Editing a minibinder against a Sel1 repeat protein

The target was a Sel1 repeat family protein from Ligilactobacillus apodemi, or possibly one domain of it.

Target sequence: MFEDNLKLTTADFNAMNALDADYLLDKGANFYNLGEYGQAVEYYRLAAMLGNVQAIANLGYCYLYGRQIKANLDLALAYFKVAAQKENIDAAYKLGDIYGSTKWGIQDDELSNYYYRQAVNFILGKDSEKAELLVWHHELQEYPSLCFALGRQKSKNGKMLTNCSS

Starting binder: LYNEIWARLFQKIVTIMANFPEYTEEHLEFLEENAEEIIEQAAKEAGPELSEEQEAEVASARKMIGLLLGMLKKKVKKQEAEQ

The two are predicted to dock like this:
């Protein structure tokens, strides 16, 4: 029996009419965190169509891992690449992971480094002076593989920024 | 069936998003035409006859795609009025 996972509330319709993609993204993320992946995907589609870049990246995750939809690496890559082109940190980071791993059958260390550097550049570009401090305390812990990528870059200048050497 | 229709439509959507900062009226007309073609082709590939559940999937996809395209047309009209 087919059941529509998208049961729009009055608040959902109000957000759609207001073109409030952030509301829809947040609702999708809440369902995702609860393991309600069918509903998460539906809300991510709504947010992504309204232009929310993080929702595009989140759909990429859903296709990468097969979250209540059939896993599809080609779709996941397409979504991550568009999101990374629009400066999404999570998408660039995940592309670095995918190309750096043997798990997906498309390992390419040069592409991995390219996308990790892209993610680092997006972080630094948001607030370059404060971002260096925040990267040491917050964003590096959110992205363990960026610590490694930062270590590679700083190893050419010195090993001063990697806190993942432990 | 439902998710396959969306996957094919979204391939068109992300291609537009990769090459343009915002939707145009031409993009929305393209998506409308392709959405119906995608639905028809996906339904044909599902089998010569659709089950009641598959027919409900098609109806749901068509309804939701129509709603979203209506939202996008509103967005494009709002932009045009601001020029």

All structures and outcomes here were computed, and none was confirmed by experiment.

1. With Y2L+M64Q, predicted binding came out far weaker than for the starting binder, which remained the template, the best design so far. In the binder's first helix, Leu2 still touched target Phe2 but lost the tyrosine's hydrogen bond to target Glu42. In its third helix, polar Gln64 gave up methionine's packing against target Leu6 and Leu8. Either loss could have mattered.

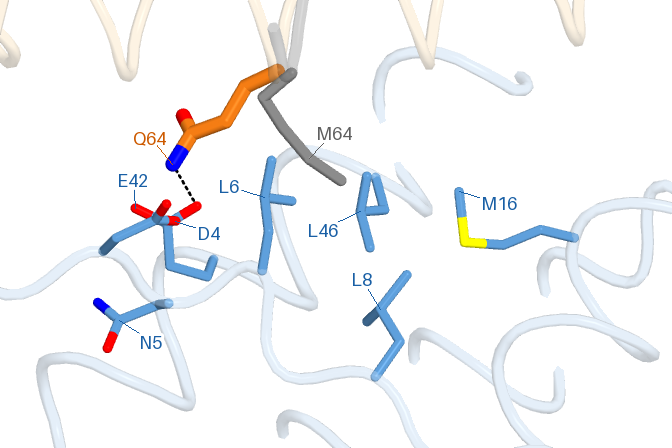
M64Q near target Leu6 and Leu8, with the old side chain gray, the new one orange and target residues blue. Only one of the repeated predictions is pictured each time, with dashes for its possible hydrogen bonds; a bond that most other predictions lack is treated as absent in the text.

2. The Y2Q+L72F variant was predicted to bind much less tightly than the template. The edits replaced the binder's ring beside target Phe2 and enlarged the leucine resting on target Met49. No reliable binding arrangement emerged, so contacts could not explain the drop.

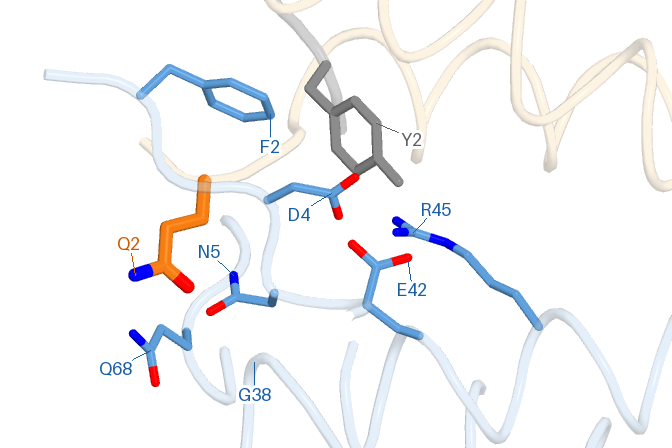
Y2Q laid onto the template's pose, near target Phe2 and Glu42.

3. In the N3D+E53K variant, modelled binding was stronger, and this became the template. Binder Asp3 turned a hydrogen bond with target Arg45 into a salt bridge, despite the like charge of target Glu42 nearby. Binder Lys53 let go of target Met1 and Phe2. The charge pair was a plausible benefit, but neither edit was tested alone.

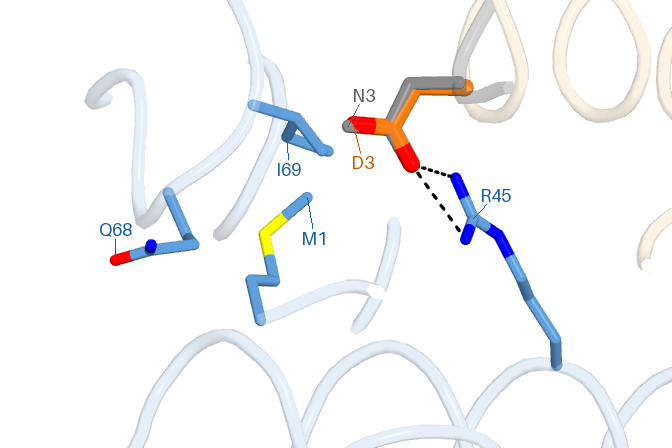
N3D beside target Arg45 and Ile69.

4. With L67I+L68A in place, the binder was predicted to hold the target better, and both edits were carried forward. In the third helix, Ile67 shifted from target Phe13 and Met16 to Leu8, while Ala68 released target Met16 and Leu46, keeping Met49. Binder Met71 gained target Leu46 and Leu50, suggesting that trimming a side chain let its neighbor settle in.

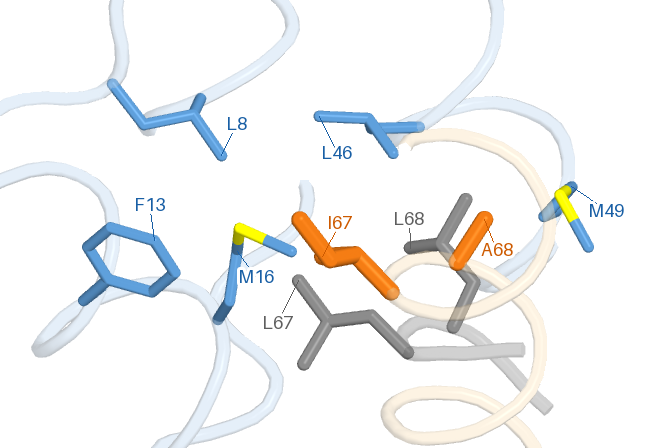
L67I+L68A among target Leu8, Phe13, Met16, Leu46 and Met49.

5. The D3N+A68L variant performed far worse than the template in the prediction. Binder position 3 went back to a hydrogen bond with target Arg45. Binder Leu68 reclaimed target Met16 and Leu46, while binder Met71 lost Leu46 and Leu50. This fitted the idea of crowding at 68, though the two reversals were not separated.

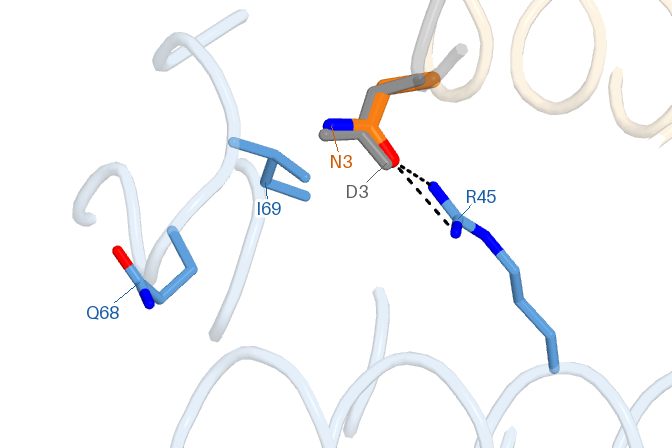
D3N beside target Arg45 and Ile69.

6. When D3L+K78R was applied, expected binding stayed about the same, and the template was kept. Binder Leu3 traded the salt bridge for nonpolar contact with target Phe2, while binder Arg78 lay against target Leu19 as lysine had. The salt bridge therefore looked replaceable.

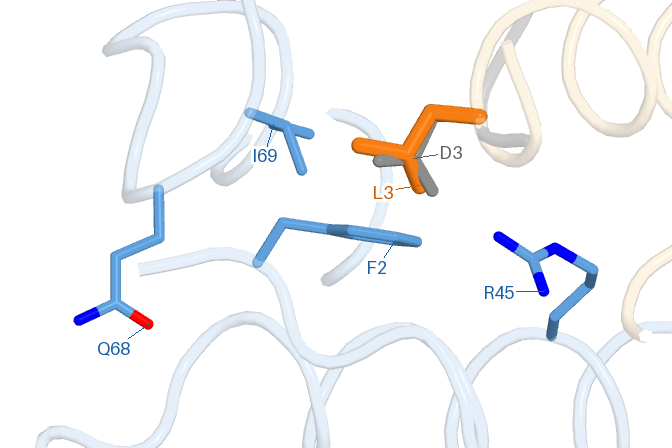
D3L near target Phe2, Arg45 and Ile69.

7. With A68R, predicted binding came out far weaker, and the binder could not be placed reliably. Its alanine had sat against target Met49, where a long, charged arginine was probably hard to accommodate.

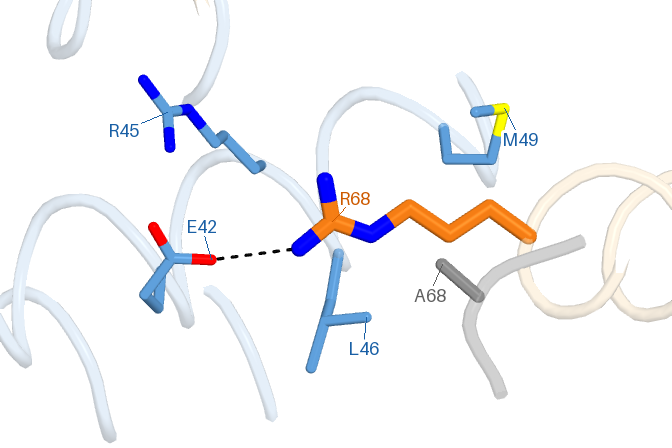
A68R near target Arg45, Leu46 and Met49.

8. The K75N variant was predicted to bind less tightly than the template. Binder Lys75 had lain along target Leu19 and Leu50 and hydrogen-bonded to the Leu50 backbone. Asparagine kept only Leu19, and binder Lys74 lost its hold on target Asn17. Lysine's long, partly greasy chain apparently supplied the necessary reach.

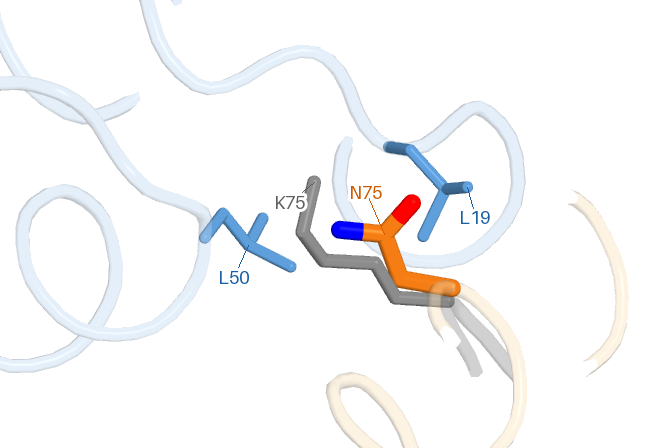
K75N beside target Leu19 and Leu50.

9. In the L72E variant, modelled binding was far weaker. Binder Glu72 still touched target Met49 and even added a hydrogen bond to the target's Leu50 backbone, but binder Trp6 and Tyr23 both lost Met49. The new bond probably could not repay the cost of putting a charge on this nonpolar patch.

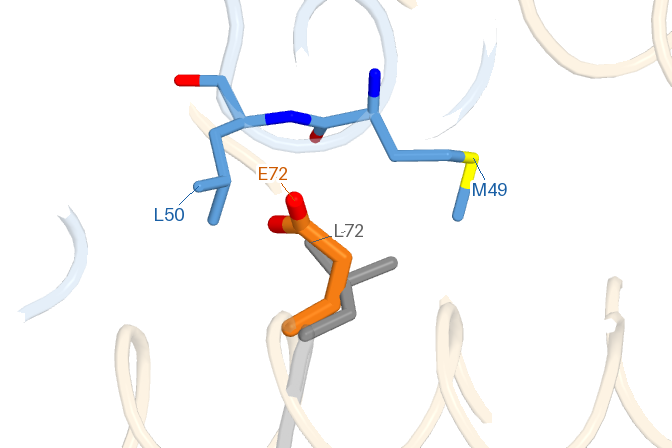
L72E beside target Met49 and Leu50.

10. With A56E in place, predicted binding was essentially unchanged, so the template stayed. Binder Ala56 had touched target Phe2, whereas glutamate found no lasting partner. That small contact seemed dispensable.

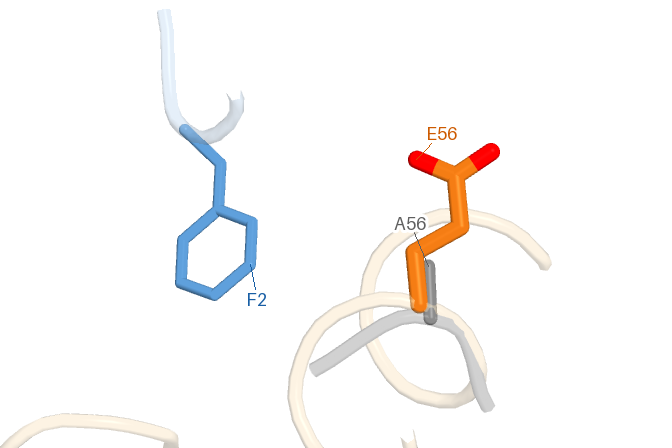
A56E near target Phe2.

11. The K74H variant performed on par with the template in the prediction and was not kept. Binder His74 reproduced lysine's hydrogen bond to the target's Asn17 backbone and its packing against Asn17 and Leu19. Either polar side chain could apparently do this job.

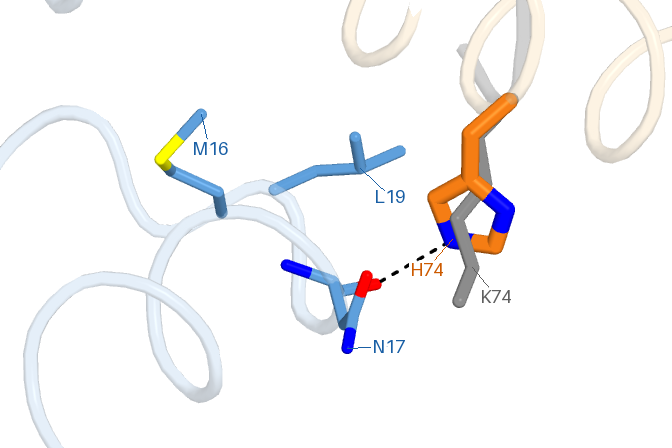
K74H beside target Asn17 and Leu19.

12. When Y2E+K53R was applied, expected binding weakened greatly. Binder Glu2 lost target Phe2 and Glu42, and the whole pose shifted. Binder position 53 contributed little contact before or after, so the missing tyrosine was the likelier cause, perhaps compounded by repulsion from target Glu42.

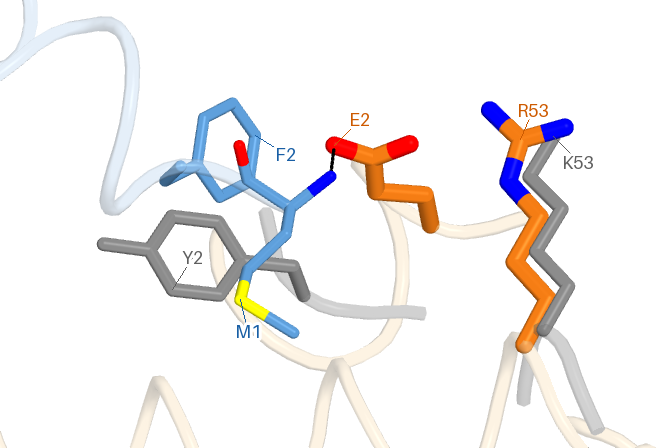
Y2E+K53R near target Met1 and Phe2, with the old binder laid onto the new pose.

13. With A7L+Y23F, predicted binding came out about equal, leaving the template in place. Binder Leu7 rested on target Tyr63 and Leu75, which alanine had only grazed. In a binder loop, Phe23 lacked the hydroxyl that had bonded to the target's Met49 backbone, and binder Asp3 lost its salt bridge. Gains and losses may have cancelled.

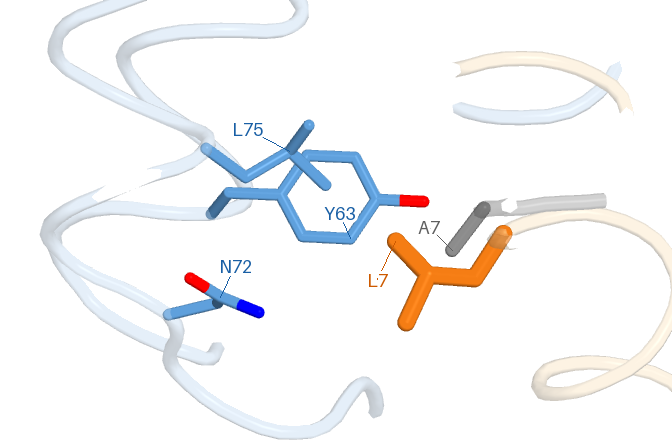
A7L near target Tyr63 and Leu75.

14. The A18Y+K78R variant was predicted to bind about as tightly as the template and was set aside. Binder Tyr18 added packing against target Val82 and Gln85, and binder Arg78 added a hydrogen bond to the target's Ala18 backbone. These extra contacts at the interface's edge brought no clear benefit.

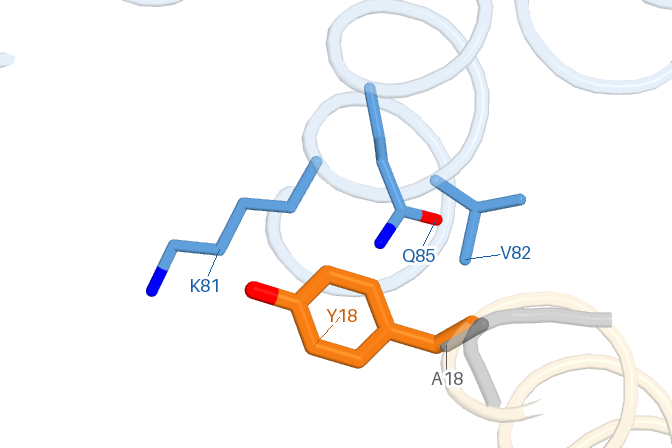
A18Y beside target Val82 and Gln85.

15. In the F10Y+L72K variant, modelled binding was far weaker, with no trustworthy pose to inspect. Binder Phe10 had nestled among target Arg45, Ala48, Met49, Leu59 and Tyr79, and binder Leu72 against Met49. A charge at 72 had been costly before, but the added hydroxyl at 10 could not be ruled out.

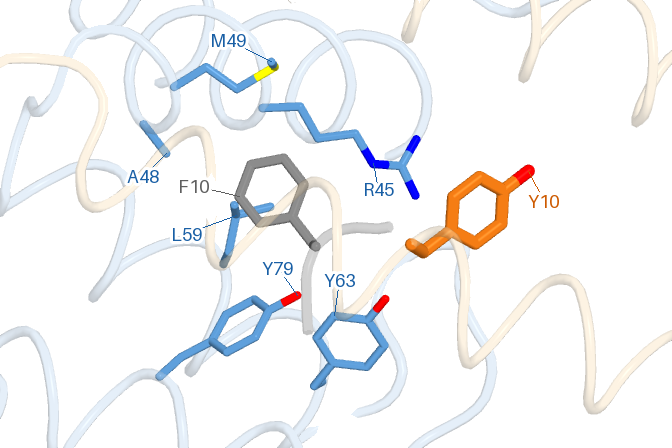
F10Y laid onto the template's pose, among target Arg45, Met49, Leu59 and Tyr79.

16. With A68E in place, the binder was predicted to hold the target far less well. Binder Glu68 pressed against target Leu46 and Met49 and brought its negative charge close to target Glu42, while binder Asp3 lost its salt bridge. With leucine, arginine and glutamate variants all faring poorly, small size seemed to matter here.

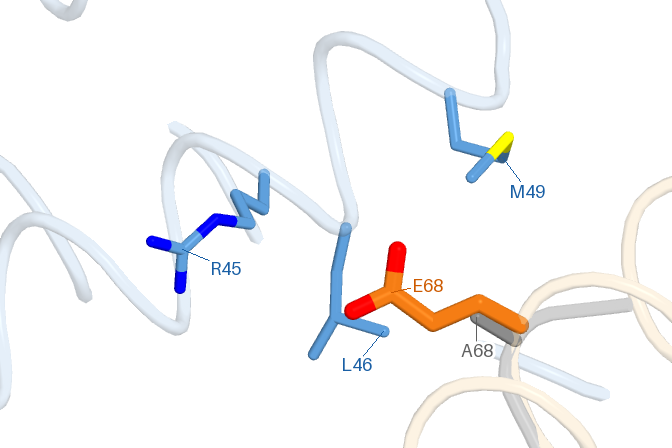
A68E beside target Arg45, Leu46 and Met49.

17. The F10D variant performed better in the prediction and became the template. Binder Asp10 gave up the ring's contacts with target Ala48, Met49 and Leu59, but formed a salt bridge with target Arg45 and hydrogen bonds with Tyr63 and Tyr79. Binder Asp3 lost its own bridge to Arg45, and binder Met17 gained target Ala48, Tyr79 and Val82. An arginine and two hydroxyls likely suited a carboxylate better than a nonpolar ring.

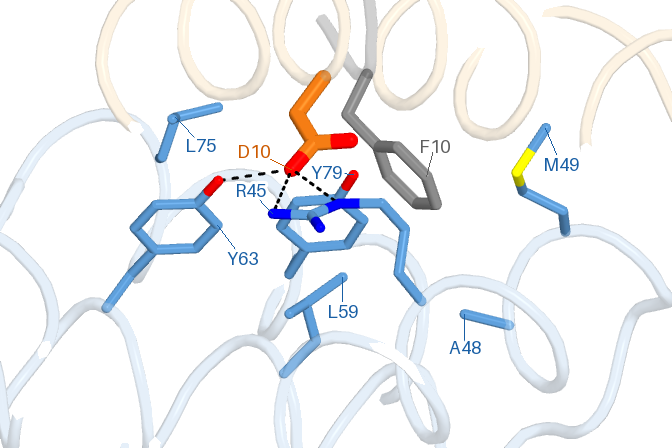
F10D among target Arg45, Tyr63, Leu75 and Tyr79.

The best design overall carried N3D+F10D+E53K+L67I+L68A. It had a confidently modelled interface and was predicted to bind far better than the starting binder.

Final binder: LYDEIWARLDQKIVTIMANFPEYTEEHLEFLEENAEEIIEQAAKEAGPELSEKQEAEVASARKMIGIALGMLKKKVKKQEAEQ

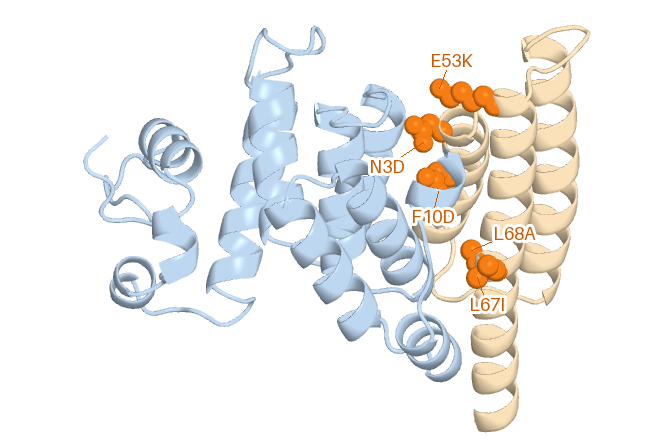
The final complex, with the target pale blue, the binder pale orange and side chains that differ from the start as orange spheres.

The predictions favored a binder that met this target with its first and third helices. On the first, they favored aspartate at 10, facing target Arg45, Tyr63 and Tyr79, and tyrosine at 2, against target Phe2 and Glu42, although Tyr2 was only ever replaced alongside another edit. Binder Ile13, Val14 and Met17 supplied nonpolar packing but were never varied.

On the third helix, the predictions favored nonpolar side chains at 64, 67, 71 and 72, a small alanine at 68, and a long lysine at 75 that could reach target Leu50. Binder positions 3, 7, 18, 23, 56, 74 and 78 tolerated the changes tried in the later templates, with extra contacts there earning no clear net gain. The changes to avoid were bulk or charge at 68, charge at 72, a shorter side chain at 75 and, most likely, loss of the tyrosine at 2.